# Substitutions in a minibinder against a terminase

Target, a terminase from Alphaproteobacteria: MAIEPEQMEDPVKIRNLMKNARAKDRLDIVLRCQVRLAQLAGRQYQDQLEREFWTAVHVAEEFATAKNGKTTKLSRTRQKERRVGVVQCLIDWALDSDTTEGFRMLCAAQRPELTGEAIVVRHRGRFDEVVVAGAEGKLRQNGIDPSRVL

Starting binder, 86 residues: MSEEEIKKMTDEEAKKYVQEQLKEYKKKFDEKKDAPSKLNILLKAFQTLMQAVDEFEKNGFPSAKELKDEIWKVVLEMRKEIEKLQ

A model of the two together, with the target as the first chain:
């Protein structure tokens, strides 16, 4: 059976596919569903930087939801974004010396373009060079050539 | 692995557990021939072992950070092998 989460538009159907894939221990399909759900959520934003940021937040929330077994939101990130905006959230992520499990998961799964660090690299004109260098360094430390996320 | 089993472990037993599991996941990974099947093993290895080490860290095991780095190194190797198939 050909399974194409990337072409599905109904979040309910995608979540059903994800549940079935998880029951069959098809984590590769679960990941594709998680990413697709995040992309659909991010699509609601017209500004490209905001779209990418919210896609990244939703991916992380899908990963956390799967880990916790219940709907999990990045409440602190969402609260911070309301206070300081998307650009500052990305700056703080790029300059944080720690890498998250979600970041490493995306790098391992060949989806580094979905990381906050990748967003900073793609939108370098919006960030000071120290911030861009931080993001590039984190990508390189995790086996990703920054040119691959452009 | 249950939380009760973790509370009874020593740091050395936690290291041995992770290292043995990594060897098993590498074996399963090498047995698969296609990229999607290999990716599935990679994802299962990463999620399962990182979750176990998170519990070790909560229980004060000093090797937890080292074990996370070791898991990550193996996972990066697996990712590189998948890239060769694509």
């Amino acid at each position: 059976m050909a399974i194409e989460p990337e072409q599905m538009e109904d979040p309910v159907k995608i979540r059903n596919l994800m549940k079935n894939a998880r029951a069959k221990d098809r984590l590769d399909i679960v990941l594709r569903c998680q990413v697709r759900l995040a992309q659909l959520a991010g699509r609601q934003y017209q500004d490209q930087l905001e779209r990418e940021f919210w896609t990244a937040v939703h991916v992380a929330e899908e990963f956390a939801t799967a880990k916790n077994g219940k709907t999990t939101k990045l409440s602190r990130t969402r609260q911070k974004e309301r206070r300081v905006g998307v650009v500052q959230c990305l700056i703080d992520w790029a300059l944080d010396s720690d890498t998250t499990e979600g970041f490493r998961m995306l790098c391992a799964a060949q989806r580094p373009e979905l990381t906050g660090e990748a967003i900073v690299v793609r939108h370098r004109g919006r960030f000071d060079e120290v911030v861009v260098a931080g993001a590039e360094g984190k990508l390189r430390q995790n086996g990703i050539d920054p040119s691959r996320v452009l | 692995m249950s939380e009760e089993e973790i509370k009874k472990m020593t740091d050395e037993e936690a290291k041995k557990y992770v290292q043995e599991q990594l060897k098993e996941y590498k074996k399963k990974f090498d047995e698969k021939k296609d990229a999607p099947s290999k990716l599935n093993i990679l994802l299962k290895a990463f999620q399962t072992l990182m979750q176990a080490v998170d519990e070790f860290e909560k229980n004060g095991f000093p090797s937890a950070k080292e074990l996370k780095d070791e898991i990550w190194k193996v996972v990066l190797e697996m990712r590189k092998e998948i890239e060769k198939l694509q």

The binder's third helix lay across the target's D25–L31 segment and the helix bearing E101, R104, M105 and A108. Its fourth helix reached toward target Q110 and Q141–G143. All structures and binding effects described here were computed, and none has been tested by experiment. Each mutant was compared with the baseline, the best design up to that point.

## L39Y, M50D, W72Q

This mutant was predicted to bind better and became the baseline. Binder Y39 kept leucine's contact with target D28 and added a hydrogen bond to the A109 backbone. Where methionine had grazed target E101, D50 formed a salt bridge with R104. Q72 gave up tryptophan's broad contact with target R104, C107 and A108 but hydrogen-bonded to the Q141 backbone. The new polar pairings may have helped, though their contributions could not be separated.

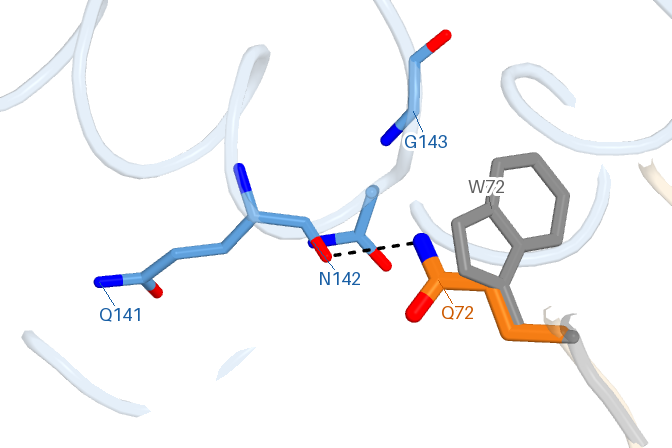
W72Q near target Q141, N142 and G143, with the old binder overlaid on the new pose (old side chain gray, new orange, target residues blue). The close-ups each come from a single predicted structure, whose polar contacts are dashed; the description keeps to bonds found in a majority of the models.

## P36F, N40Q, F46M

The mutant was predicted to bind far worse, and no reliable complex emerged. In helix 3, binder P36 had only brushed target D28, but N40 had hydrogen-bonded to the backbone of D25, L27 and D28, and F46 had rested against R104, M105 and A108. Glutamine's extra methylene may have misplaced the amide.

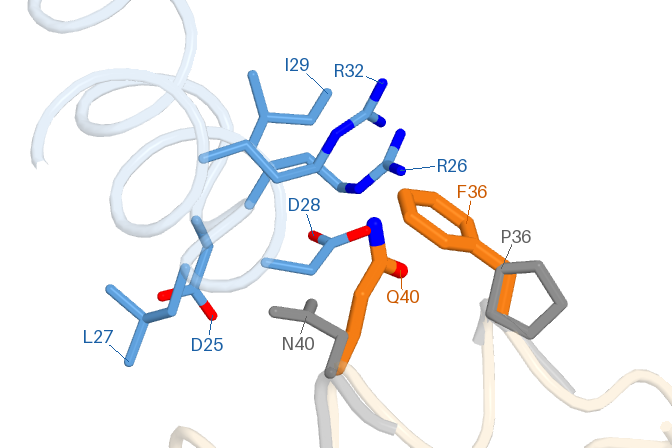
N40Q and P36F overlaid on the earlier pose, near target D25–I29 and R32.

## N40D, K44A, F46S

Predicted binding was much weaker, with no dependable pose. The substitutions removed binder K44's salt bridge to target D25 and the F46 ring. Aspartate at 40 also lacked asparagine's hydrogen-bond donor and would have brought negative charge near target D25 and D28.

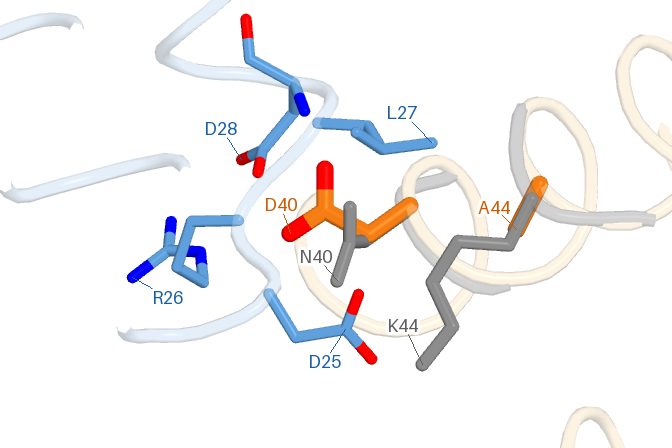
N40D and K44A overlaid on the earlier pose, near target D25–D28.

## L43S, F46Y, R79K

This combination was predicted to bind far worse and could not be placed reliably. Binder L43 had nestled among target L27, D28, M105 and A109, a largely nonpolar space that serine would fill poorly. Tyrosine added a hydroxyl at 46, while lysine replaced an arginine that had bonded to the target's G143 backbone.

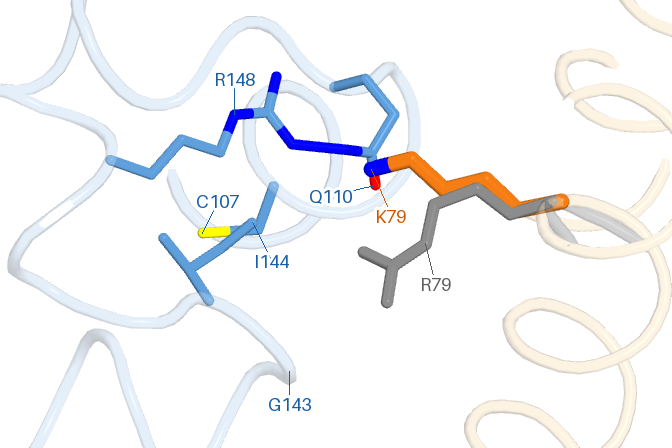
R79K overlaid on the earlier pose, near target C107, Q110, G143, I144 and R148.

## D50S, Q51F, L76Q

The mutant was predicted to bind much more weakly. Binder S50 lost the salt bridge to target R104, and F51 met K67 instead of hydrogen-bonding to E101. Q76 gained a bond to the target's N142 backbone, where leucine had made no lasting contact, but this apparently did not offset the losses.

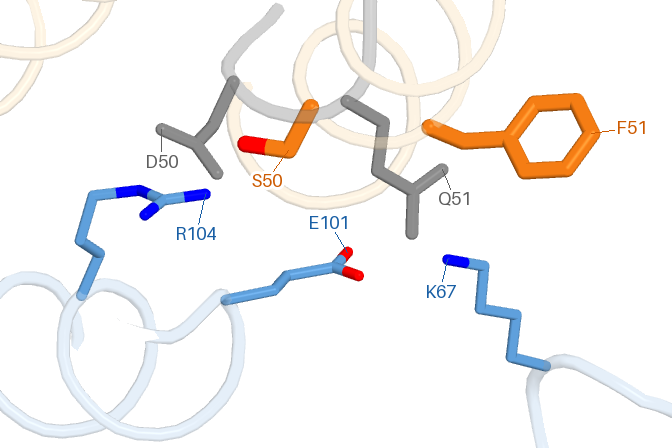
D50S and Q51F near target K67, E101 and R104.

## Y39P, K44R, Q51L

These substitutions were predicted to make binding far worse. Binder P39 lost tyrosine's hold on target D28 and A109, and proline may also have strained helix 3. L51 touched target E101 but could not hydrogen-bond to it. R44 preserved the salt bridge to target D25.

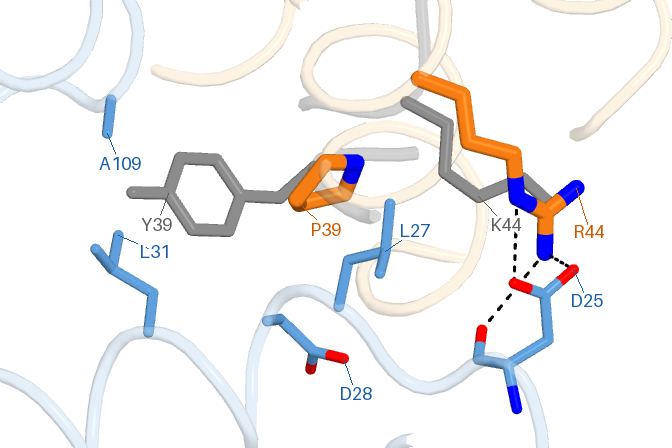
K44R and Y39P near target D25, L27, D28, L31 and A109.

## Y39L, L42A, K44R

Binding was predicted to be much weaker. Binder L39 retained target D28 but lost A109, A42 gave up a marginal contact with A108, and R44 still paired with D25. The unchanged binder N40 lost its bond to the target's D28 backbone, suggesting that nearby substitutions could disturb its seating.

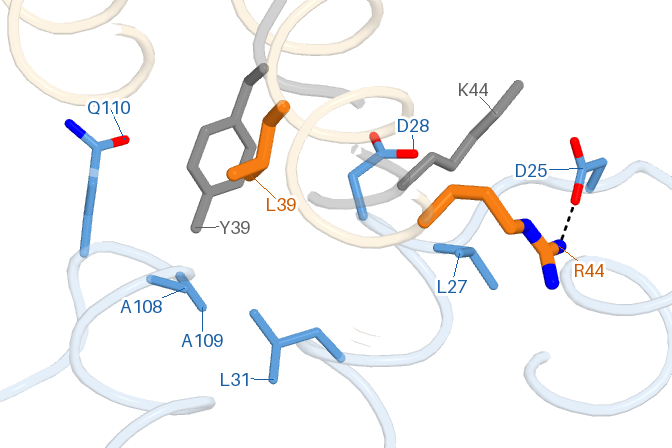
Y39L and K44R near target D25, L27, D28, L31 and A108–Q110.

## L43Y, F46R, Q72K

The mutant was predicted to bind far worse, without a trustworthy pose. Tyrosine may have crowded the space occupied by binder L43, and R46 would have placed positive charge beside target R104. Lysine replaced the glutamine that had bonded to the target's Q141 backbone.

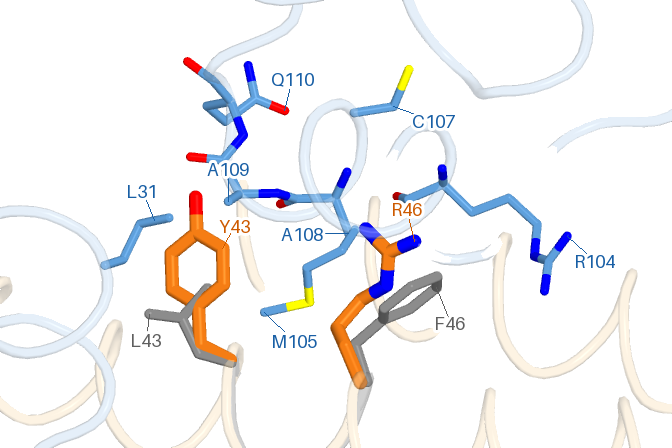
L43Y and F46R overlaid on the earlier pose, near target L31, R104, M105 and C107–Q110.

## N40P, F46P, D54E

Much weaker binding was predicted, and the binder's position was uncertain. The prolines removed the N40 amide and F46 ring and probably distorted helix 3. Glutamate kept the charge with which binder D54 had paired with target R104.

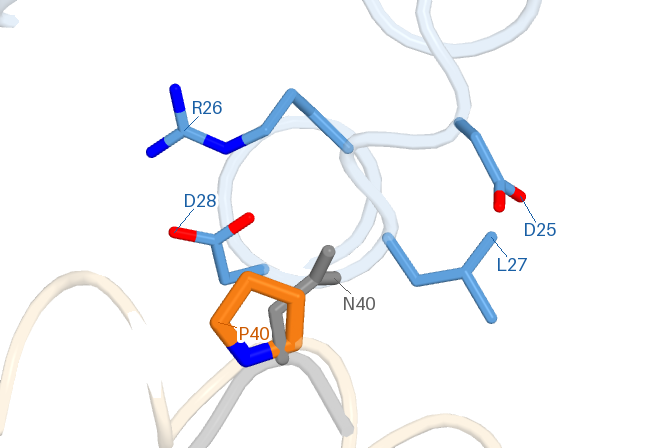
N40P overlaid on the earlier pose, near target D25–D28.

## D50S, Q51D, Q72K

This mutant was predicted to bind far worse. Binder S50 lost the salt bridge to target R104, while D51 exchanged a hydrogen bond with E101 for a presumably repulsive pairing of like charges. K72 only skimmed target Q141 and N142, losing the backbone bond.

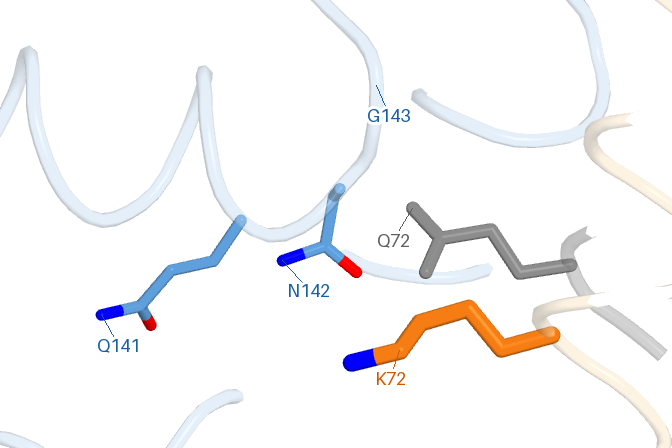
Q72K near target Q141, N142 and G143.

## L42I, L43F, V75F

The mutant was predicted to bind much more weakly and yielded no credible complex. Binder L42 had scarcely reached target A108, whereas V75 had sat against it and L43 against L27, D28, M105 and A109. All the replacements were hydrophobic, so shape, particularly the bulk of the phenylalanines, was the likelier problem.

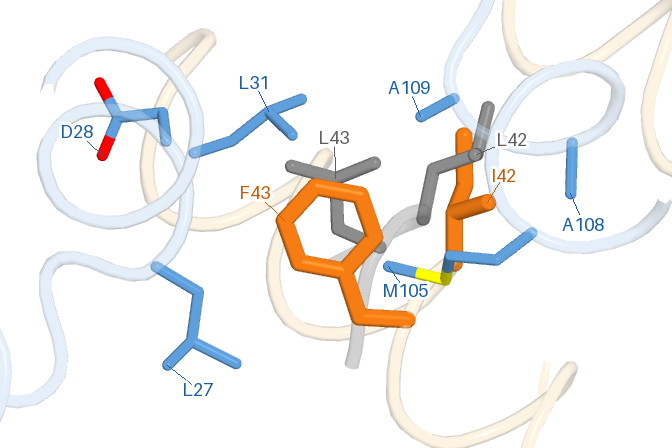
L43F and L42I near target L27, D28, L31, M105, A108 and A109.

## L43I, Q51I, D54E

Predicted binding was worse, though the drop was smaller than in the preceding mutant. Binder I43 kept most of leucine's neighbors but lost target A109, and I51 lost the hydrogen bond to E101. E54 maintained the salt bridge to target R104. Conserving size at 43 and charge at 54 may have limited the damage.

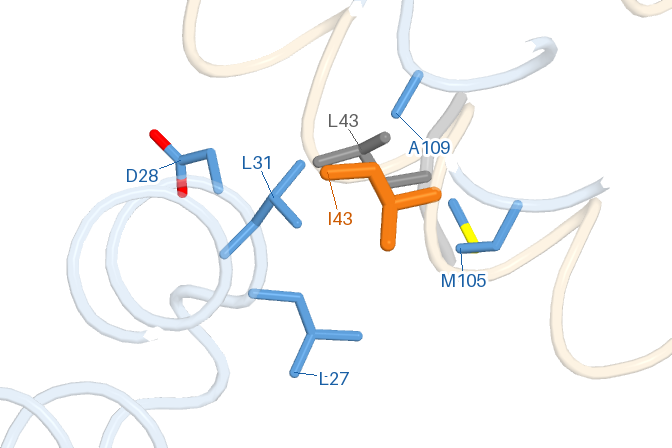
L43I near target L27, D28, L31, M105 and A109.

## F46M, D50N, Q51L

These changes were predicted to weaken binding greatly. Binder M46 touched the same target residues as phenylalanine, but neutral N50 lost the salt bridge to R104, and L51 left E101 for K67. The lost polar pairings offered the clearest explanation, though methionine could also have contributed.

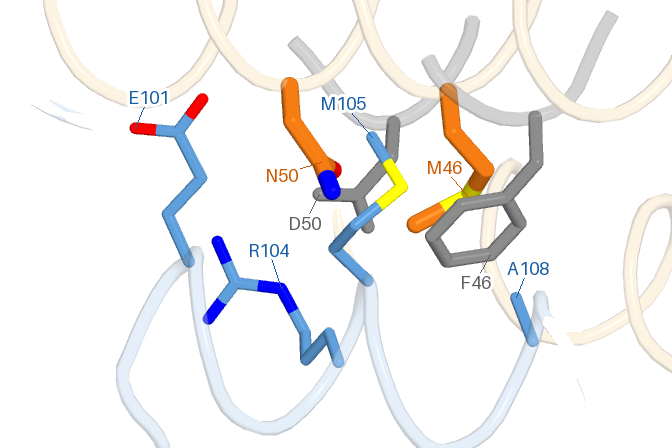
F46M and D50N near target E101, R104, M105 and A108.

## Q72R, R79N, E83K

The mutant was predicted to bind more tightly and became the new baseline. In helix 4, binder R72 preserved glutamine's contacts with target Q141 and N142. N79 still touched target Q110 but bonded to the backbone of A108 instead of G143, and the old arginine's charge no longer lay near R148. Neither residue at 83 made lasting contact, while binder L43 gained target L31. Relief of repulsion at 79 was a plausible cause, but it was not isolated.

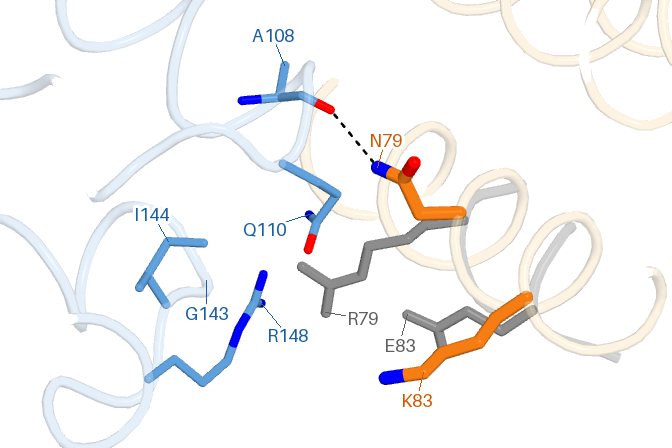
R79N and E83K near target A108, Q110, G143, I144 and R148.

## F46R, R72K, N79Q

This combination was predicted to bind far worse. Binder R46 kept phenylalanine's neighbors but set a positive charge beside target R104, probably unfavorably. K72 lost the bond to the target's Q141 backbone, and Q79 bonded to the C107 backbone instead of engaging A108 and Q110.

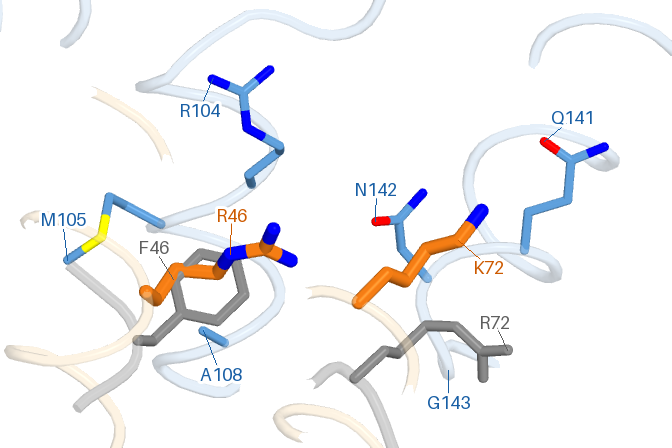
F46R and R72K near target R104, M105, A108 and Q141–G143.

## K44R, F46Q, V75A

Binding was predicted to be much weaker. Binder R44 still paired with target D25, but Q46 lost contact with R104, and A75 hardly reached A108. Thinner nonpolar coverage of this target helix may have been responsible.

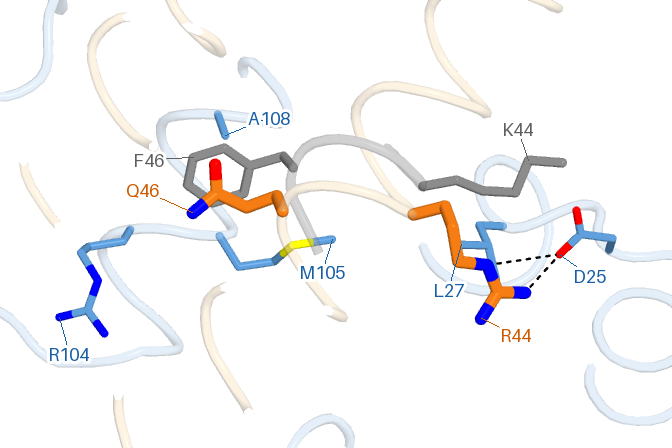
F46Q and K44R near target D25, L27, R104, M105 and A108.

## Y39F, N40D, D54S

The mutant was predicted to bind far worse and had no reliable pose. Binder F39 lacked the hydroxyl for bonding to the target's A109 backbone, D40 lacked the amide suited to the D25–D28 backbone, and S54 lacked the charge for R104. Any of these losses could have mattered.

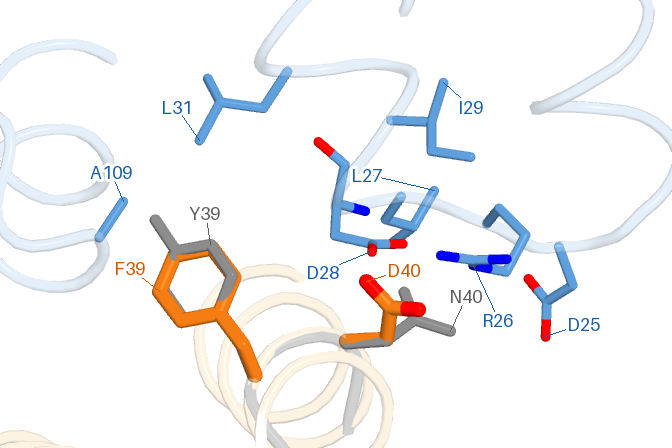
N40D and Y39F overlaid on the earlier pose, near target D25–I29, L31 and A109.

## D50S, D54Y, R72M

These substitutions were predicted to weaken binding greatly. Binder S50 and Y54 both lost their salt bridges to target R104, with tyrosine meeting K67 instead. M72 left target Q141 and N142 to lie against R104, C107 and A108, nonpolar contact that apparently could not compensate.

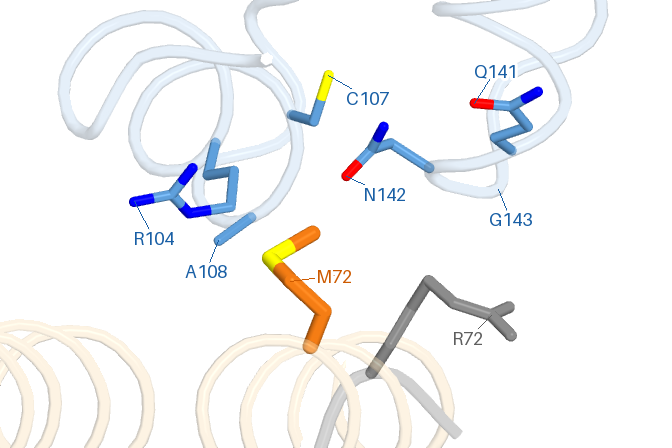
R72M near target R104, C107, A108 and Q141–G143.

## N40Q, Q51N, L76S

Much weaker binding was predicted, with no dependable complex. Binder residues 40 and 51 remained amides, but their altered lengths may have spoiled the hydrogen bonds to the target's D25–D28 backbone and E101. Serine also replaced a leucine that had rested on target G143.

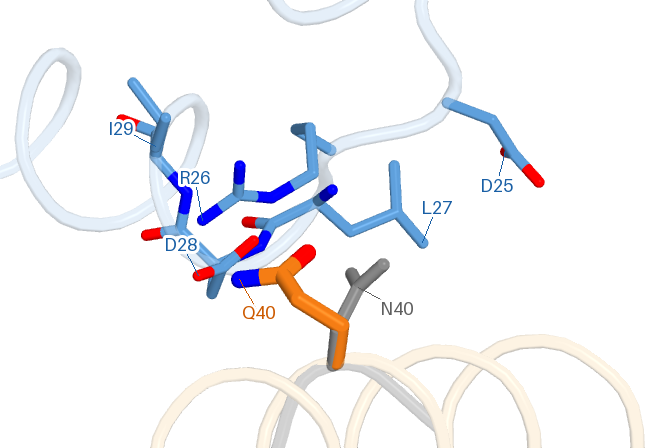
N40Q overlaid on the earlier pose, near target D25–I29.

## The final design

The best design carried L39Y, M50D, W72R (by way of glutamine), R79N and E83K. It was predicted to bind far better than the starting binder, with a confidently modeled interface.

Final sequence: MSEEEIKKMTDEEAKKYVQEQLKEYKKKFDEKKDAPSKYNILLKAFQTLDQAVDEFEKNGFPSAKELKDEIRKVVLEMNKEIKKLQ

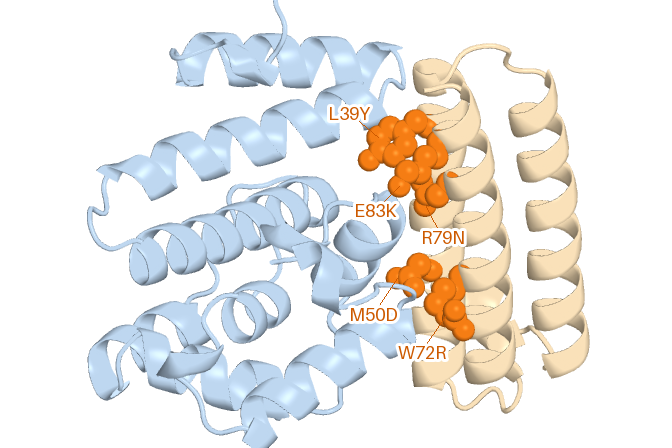
The final complex, with the target pale blue, the binder pale orange and side chains that differ from the start as orange spheres.

## What the target wants from a binder

At the target's D25–D28 segment, the predictions favored binder N40 for backbone hydrogen bonds and K44 for pairing with D25. Every mutant that replaced N40 lost a reliable pose. Beside these, they favored Y39 bonding to the target's A109 backbone, and nonpolar L43, F46 and V75 covering L27, L31, M105 and A108.

Around target R104 and E101, they favored acidic binder residues at 50 and 54 and a hydrogen-bonding glutamine at 51. In helix 4, the preferred residues were arginine or glutamine at 72, reaching the target's Q141 backbone, and asparagine at 79, reaching the A108 backbone.

The predictions disfavored prolines within the contact stretch of helix 3, aromatic or small polar residues at 43, replacement of F46, loss of negative charge at 50, and lysine at 72. Because substitutions always came in groups, these preferences remained inferences about individual positions.